Antibody substitutions at the surface of a bacterial ATP-binding protein

The antibody Fv described here covered a patch of strands and loops on an ATP-binding protein from Pseudomonadota, where aliphatic side chains lay among histidines and charged residues. Structures and outcomes alike came from computer prediction, and none was measured.

Target: MNIQIADITLHIDESLDAENRARIETAIRAVDGVVSVHAQTDRPHLMIVGYNPEKTSSAAILEAATAQGIHAELIGL

Starting design: VH: QVQLKESGPGLVAPSQSLSITCTVSGLSLTESGMNWVRQPPGKGLEWLGMILKYGSTYYNSTLKSRLSISKDNSKSQIFLKMNSLQTIDDARYYCVRKEKERGVFAYWGQGTLVTVSA VL: QAVVTQESALTTSPGETVTLTCRSSTGAVKDGHHANWVQEKPDHLFTGLIGATSNRGPGVPARFSGSLIGDKAALTITGAQTEDEAIYFCALWYDVEWVFGGGTKLTVL

Predicted starting complex, target first:
């Protein structure tokens, strides 16, 4: 059985401090099927999320983020 | 029903600025982002940039220094400004919306032709 | 900026299966490039066919399918029809920008 990992880019409008960034990342990682959440220091408004599309969806990942009270949008889709 | 219509100047003198307006109906600009794409005569497509539903912008890295995209949600309008035009910028300019569930470039305006001429 | 390369032209016949490809200068095309396919017909009639590698747009005929084949994105037309004669562009997502390929002119004879 081959498991393909999908990538999406999440744009977050807010300038998050370290505590709020960790909270958002934790909420995203808690979604069953999310494999990775990656952020680069030179792109503070972006998170790249790797996930198993047989277990979850880009919509579920976006909801996990926006449920934390931030404004976010999937880009590149 | 989504409809997009570009309105631009037609003819621009070299080294001048281009301003194009995309008027949108059937969609709130607070619901999705919008893209700008151009096609030089007889050539392929070039993505110029996009504006997200909350106003953040991303640009083609080769053109970024000359581009500005903005919008007015209350007028349902999106604006493209491009500086320092040369004849290489001759093209038909399109605003384009992606369909959000499948991620296709689904909605295209008719395009507006821009010619840079002395 | 990355370069996206497509076949310049392909010829097929009605009823045949044809595959158009989309190559990235940065290496293998992967799911994260979200390969898109756009059809252009005269006069400047653009139709989005495929998004996110394989998602067929609403109302797009089932004969159009998208996939990854080897290191490339691919658009396959299974049972080409004369109205499929068009120019086909792919676009790939590179972190913060889209890059279009040069387009493939498909002739159906």
């Amino acid at each position: 059985m081959n498991i393909q990992i999908a990538d999406i880019t999440l744009h977050i409008d807010e300038s998050l401090d370290a505590e709020n960034r960790a909270r958002i990342e934790t909420a995203i990682r808690a979604v069953d099927g999310v494999v990775s959440v990656h952020a680069q220091t030179d792109r503070p408004h972006l998170m790249i999320v790797g996930y198993n599309p047989e277990k979850t969806s880009s919509a579920a990942i976006l909801e996990a983020a926006t449920a934390q009270g931030i404004h976010a949008e999937l880009i590149g889709l | 029903q989504v409809q997009l219509k570009e309105s631009g100047p037609g003819l621009v003198a070299p080294s001048q600025s281009l301003s194009i307006t995309c008027t949108v109906s059937g969609l709130s600009l607070t619901e999705s982002g919008m893209n700008w794409v151009r096609q030089p005569p007889g050539k392929g497509l070039e993505w110029l940039g996009m504006i997200l539903k909350y106003g953040s912008t991303y640009y083609n890295s080769t053109l970024k220094s000359r581009l500005s995209i903005s919008k007015d949600n209350s007028k349902s309008q999106i604006f493209l400004k491009m500086n320092s035009l040369q004849t290489i910028d001759d093209a038909r300019y399109y605003c384009v919306r992606k369909e959000k569930e499948r991620g296709v470039f689904a909605y295209w305006g008719q395009g507006t032709l821009v010619t840079v001429s002395a | 900026q990355a370069v996206v390369t497509q076949e310049s032209a392909l010829t097929t016949s009605p009823g045949e299966t044809v595959t158009l490809t989309c190559r990235s200068s940065t290496g293998a095309v992967k799911d994260g490039h979200h390969a898109n396919w756009v059809q252009e017909k005269p006069d400047h009639l653009f139709t989005g066919l495929i998004g996110a590698t394989s998602n067929r747009g609403p109302g797009v005929p089932a004969r159009f399918s998208g996939s990854l084949i080897g290191d490339k994105a691919a658009l396959t037309i299974t049972g080409a029809q004369t109205e499929d004669e068009a120019i086909y562009f792919c676009a790939l997502w590179y972190d913060v920008e889209w890059v279009f390929g040069g387009g493939t002119k498909l002739t159906v004879l």

Residues are numbered sequentially along each chain, without antibody numbering conventions. The starting design served as the initial running best.

Round 1. Isoleucine went in place of heavy-chain Leu52 and aspartate in place of heavy-chain Tyr58. Both original residues packed against target His11 and Ile75; the leucine also touched Glu73, and the tyrosine hydrogen-bonded to His11. The variant was predicted to bind far worse. No reliable pose emerged, leaving the cause unresolved.

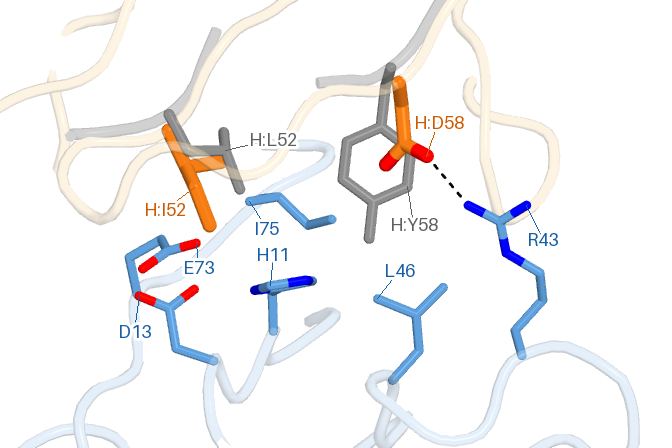
Heavy-chain Ile52 and Asp58 near target His11, Glu73 and Ile75, with old side chains gray, new ones orange and target residues blue. Dashes in these pictures mark polar contacts in a single prediction; the description keeps to bonds found in a majority of the models.

Round 2. Alanine was put in place of heavy-chain Ser56, which hydrogen-bonded to target His11 and Asp13. Predicted binding was essentially unchanged, and serine stayed. Alanine still packed against His11, suggesting that the hydroxyl's bonds added little.

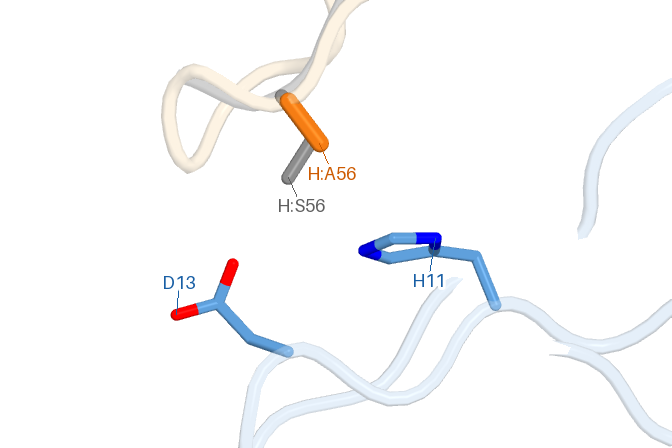
Alanine in place of heavy-chain Ser56, beside target His11 and Asp13.

Round 3. Methionine in place of heavy-chain Leu52, the contact for target His11, Glu73 and Ile75, came with arginine in place of heavy-chain Gly103, which grazed Leu77. The pair was predicted to impair binding severely. Without a dependable pose, neither could be singled out.

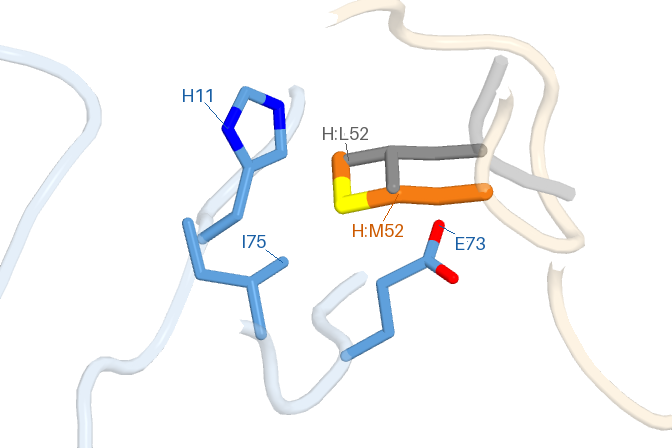
Methionine in place of heavy-chain Leu52, with target His11, Glu73 and Ile75.

Round 4. Valine went in place of light-chain Trp93, which packed against target Ile75 and Gly76, and glutamate in place of light-chain Asp95, salt-bridged to Arg43. This design was predicted to bind better and became the running best. Glutamate kept the bridge and reached Ile48. Valine made only faint contact, but light-chain Val96 now packed against target Leu46 and Ile75. A longer acid and a smaller neighbor may together have improved the loop's fit.

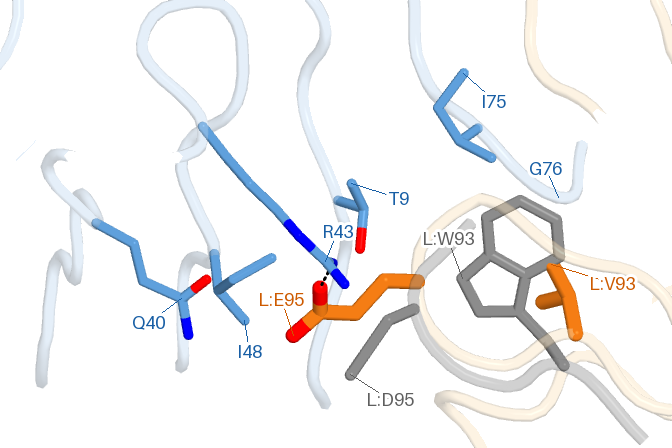
Light-chain Val93 and Glu95 with target Arg43, Ile48, Ile75 and Gly76.

Round 5. Leucine in place of heavy-chain Tyr58, a partner of target His11, accompanied tyrosine in place of light-chain Asp31, which brushed Ala6 and Asp7. Together they were expected to hurt. Both new side chains scarcely reached the target, and heavy-chain Met50 lost target Ile75. Losing Tyr58's packing and hydrogen bond plausibly contributed.

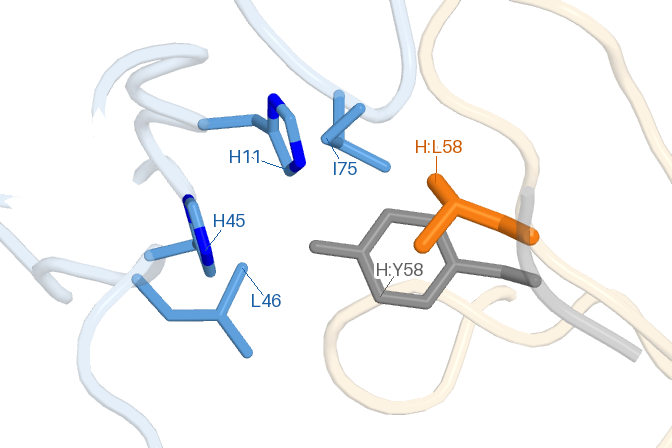
Leucine in place of heavy-chain Tyr58, near target His11 and Ile75.

Round 6. Arginine went in place of heavy-chain Lys53, which contacted target Glu73, and aspartate in place of light-chain Glu95, which engaged Arg43 and Ile48. The result was predicted to bind worse. Arginine reproduced the lysine's contacts, while aspartate kept the salt bridge but lost Ile48, so the shorter acid was the likelier cause.

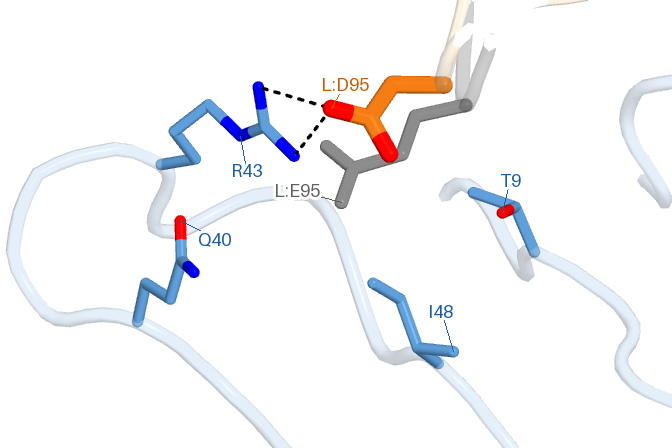
Aspartate in place of light-chain Glu95, with target Arg43 and Ile48.

Round 7. Histidine in place of heavy-chain Leu52 was paired with glutamine in place of heavy-chain Tyr54. The leucine lay against target His11, Glu73 and Ile75, the tyrosine against Asp13 and His71. The substitutions were predicted to impair binding greatly. Histidine hydrogen-bonded to His11 and Glu73, but neither it nor heavy-chain Met50 packed against Ile75, and glutamine lost His71. The new polar bonds apparently could not replace the lost packing.

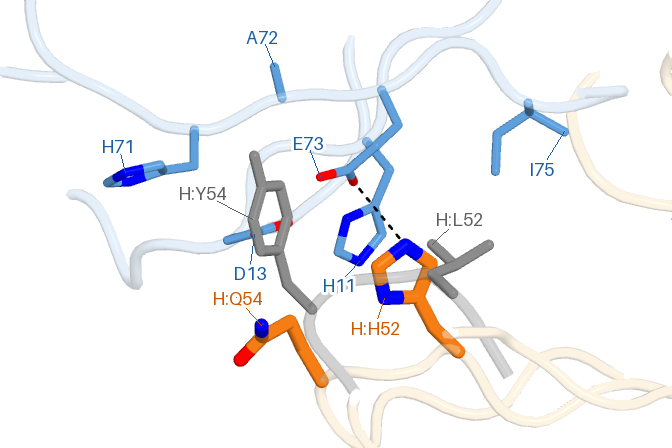
Heavy-chain His52 and Gln54 with target His11, Asp13, His71, Glu73 and Ile75.

Round 8. Histidine again went in place of heavy-chain Leu52, over target His11, Glu73 and Ile75, now with proline in place of light-chain Glu95, the partner of Arg43 and Ile48. This variant was predicted to bind far worse. Its pose was uncertain, although proline necessarily removed the charge needed for a salt bridge.

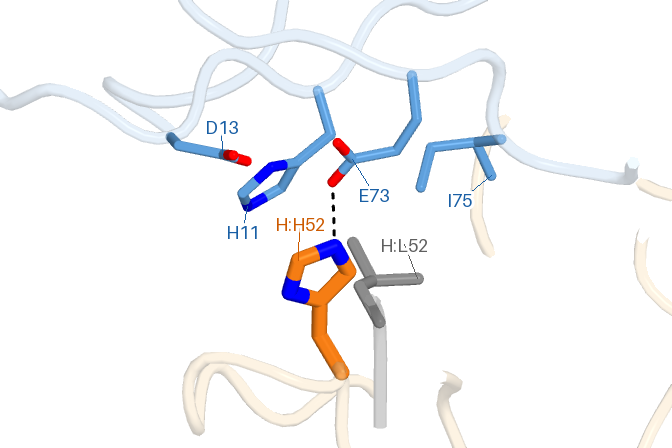
Histidine in place of heavy-chain Leu52, near target His11, Glu73 and Ile75.

Round 9. Serine alone was put in place of heavy-chain Tyr54, which packed against target Asp13 and His71. It was expected to hurt. Its backbone hydrogen-bonded to Glu73, but the ring's packing was gone, which probably explained the decline.

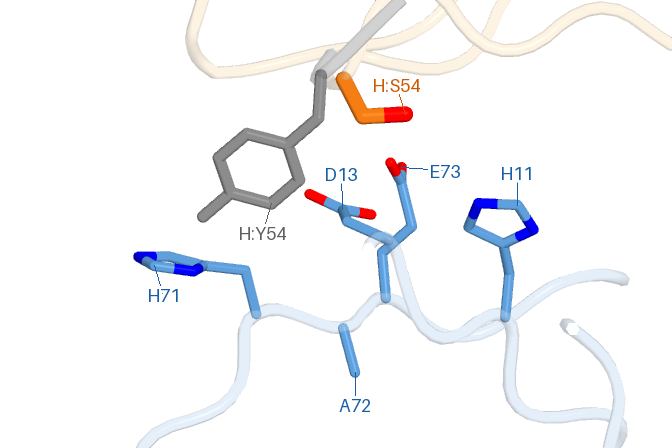
Serine in place of heavy-chain Tyr54, with target Asp13, His71 and Glu73.

Round 10. Serine in place of heavy-chain Tyr54, the contact for target Asp13 and His71, was combined with tyrosine in place of light-chain His34, which rested on Gly76 and Leu77. The pair was predicted to improve binding, and both entered the running best. Tyr34 extended its packing to target Ile8 and Ile75, while Ser54 touched Asp13 and hydrogen-bonded to His11. Light-chain Lys30 and heavy-chain Lys98 gained hydrogen bonds to the target backbone. Since serine alone had been unfavorable, the gain pointed to tyrosine, whose larger ring probably covered this nonpolar patch more fully.

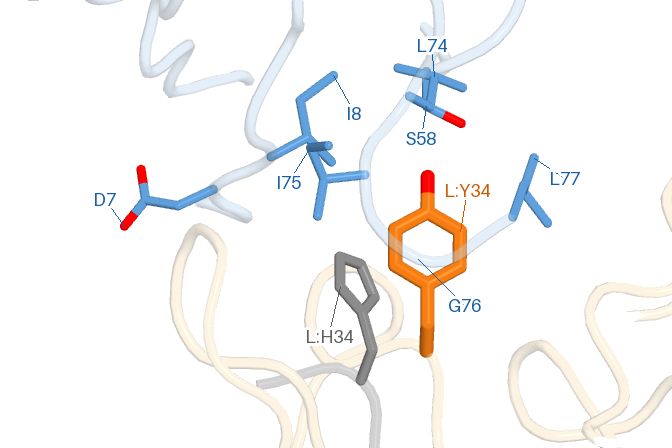
Tyrosine in place of light-chain His34, among target Ile8, Ile75, Gly76 and Leu77.

Round 11. Isoleucine went in place of light-chain Val93, which skimmed target Ile75 and Gly76, and aspartate in place of light-chain Val96, which packed against Leu46 and Ile75. The design was predicted to bind much worse. No trustworthy pose was found, though a charge against aliphatic side chains could have been costly.

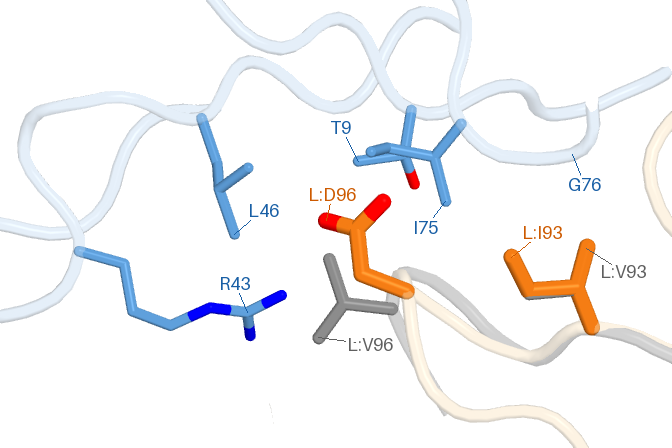
Light-chain Ile93 and Asp96 laid onto the earlier design's pose, near target Leu46, Ile75 and Gly76.

Round 12. Arginine in place of heavy-chain Tyr58 came with asparagine in place of light-chain Val96. Both original residues touched target Leu46; the tyrosine also bonded to His11, and the valine met Ile75. The pair was expected to hurt badly. The pose was again unreliable, but more polar groups may have suited Leu46 poorly.

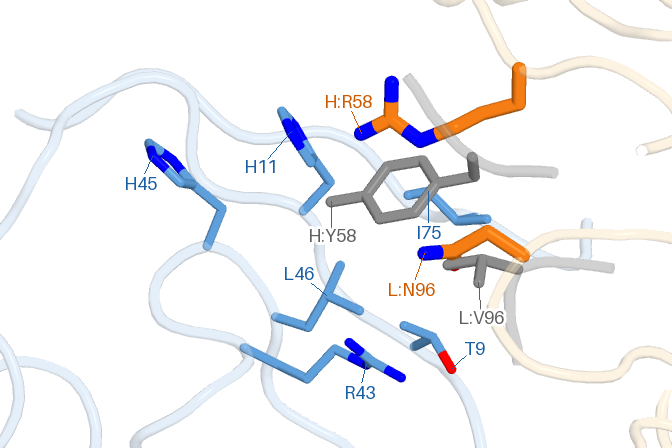
Heavy-chain Arg58 and light-chain Asn96 with target His11, Leu46 and Ile75.

Round 13. Methionine went in place of heavy-chain Leu52, then against target His11 and Ile75, and leucine in place of light-chain Gly32, which grazed Asp7 and Ile8. They were predicted to impair binding sharply. The antibody shifted, leaving methionine on Glu73 and leucine just reaching Thr9 and Ile48. New hydrogen bonds evidently did not offset lost packing on Ile75 and Leu46.

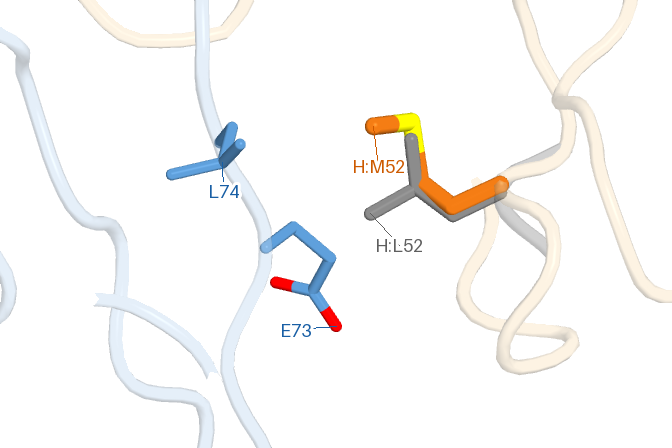
Methionine in place of heavy-chain Leu52, near target Glu73 and Leu74, with the old binder laid onto the new pose.

Round 14. Asparagine in place of heavy-chain Thr30, which had no lasting target contact, accompanied glycine in place of light-chain Tyr34, which covered target Ile8, Ile75, Gly76 and Leu77. The variant was predicted to bind far worse. The pose moved, asparagine found no steady partner, and glycine only brushed Gly76. Removal of the ring was the probable cause.

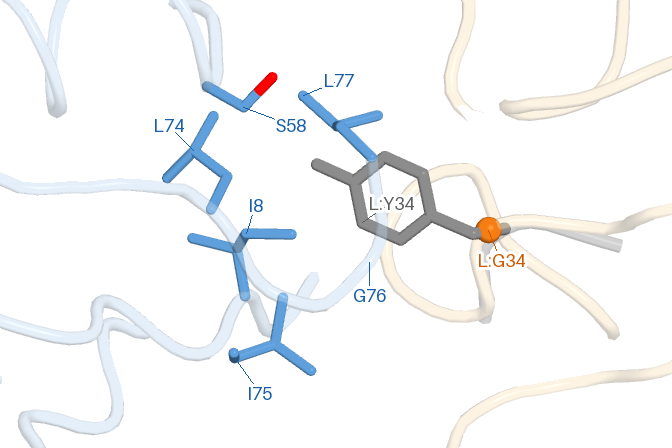
Glycine in place of light-chain Tyr34, with target Ile8, Ile75, Gly76 and Leu77.

Round 15. Arginine alone went in place of heavy-chain Lys53, by then only in slight contact with target Glu73. It was predicted to improve binding and joined the running best. Arginine formed a salt bridge with Asp13 and a hydrogen bond to the Ala72 backbone. These were absent in round 6, so the intervening substitutions, perhaps the smaller heavy-chain Ser54, may have given it access.

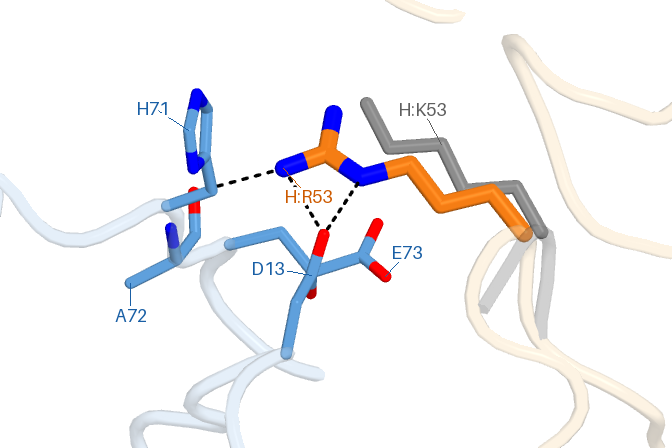
Arginine in place of heavy-chain Lys53, with target Asp13, Ala72 and Glu73.

Round 16. Alanine went in place of both heavy-chain Ser54, which touched target Asp13, and heavy-chain Thr57, which had no steady contact. Predicted binding stayed about the same, and neither was kept. Ala54 still met Asp13, suggesting that the serine hydroxyl was dispensable.

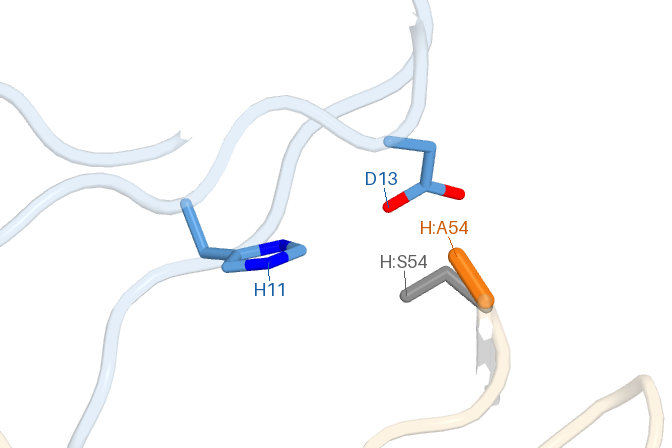
Alanine in place of heavy-chain Ser54, beside target His11 and Asp13.

Round 17. Leucine went in place of both heavy-chain Ser54, against target Asp13, and light-chain Glu95, against Arg43 and Ile48. The combination was expected to hurt greatly. Both leucines packed more widely, but the bridge to Arg43 vanished, as did that between heavy-chain Arg53 and target Asp13. The extra nonpolar contact apparently could not replace these charge pairs.

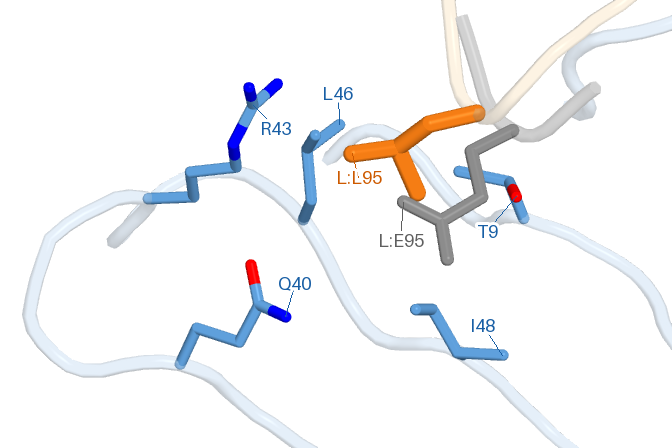
Leucine in place of light-chain Glu95, with target Thr9, Arg43, Leu46 and Ile48.

The best design overall came from round 15 and was predicted to bind far better than the start. It carried heavy-chain Arg53 and Ser54 and light-chain Tyr34, Val93 and Glu95.

Final design: VH: QVQLKESGPGLVAPSQSLSITCTVSGLSLTESGMNWVRQPPGKGLEWLGMILRSGSTYYNSTLKSRLSISKDNSKSQIFLKMNSLQTIDDARYYCVRKEKERGVFAYWGQGTLVTVSA VL: QAVVTQESALTTSPGETVTLTCRSSTGAVKDGHYANWVQEKPDHLFTGLIGATSNRGPGVPARFSGSLIGDKAALTITGAQTEDEAIYFCALVYEVEWVFGGGTKLTVL

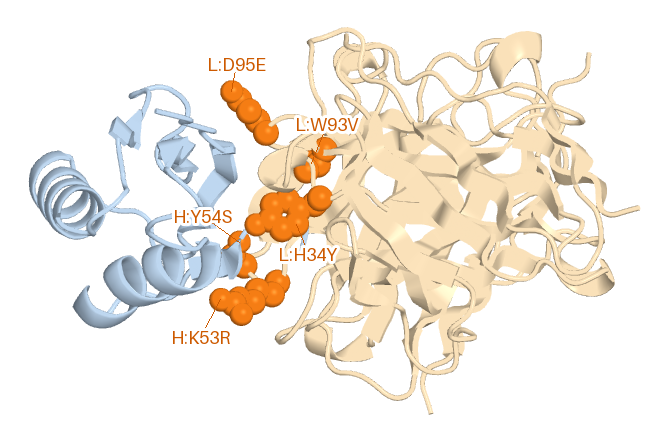
The final complex, with the target pale blue, the binder pale orange and side chains that differ from the start as orange spheres.

The predictions favored nonpolar cover for target Ile75 and its neighbors, supplied by heavy-chain Met50 and Leu52, light-chain Val96 and an aromatic ring at light-chain position 34. Heavy-chain Tyr58 served target His11 and Leu46. They also favored complementary charges: glutamate at light-chain position 95, long enough to reach both target Arg43 and Ile48, and arginine at heavy-chain position 53 for target Asp13, with a small residue beside it at 54. The hydroxyl of heavy-chain Ser56 appeared optional. They disfavored removing the light-chain Tyr34 ring, trading salt bridges for nonpolar bulk, and replacing heavy-chain Leu52, heavy-chain Tyr58 or light-chain Val96, although each of these changes was tested only alongside another substitution.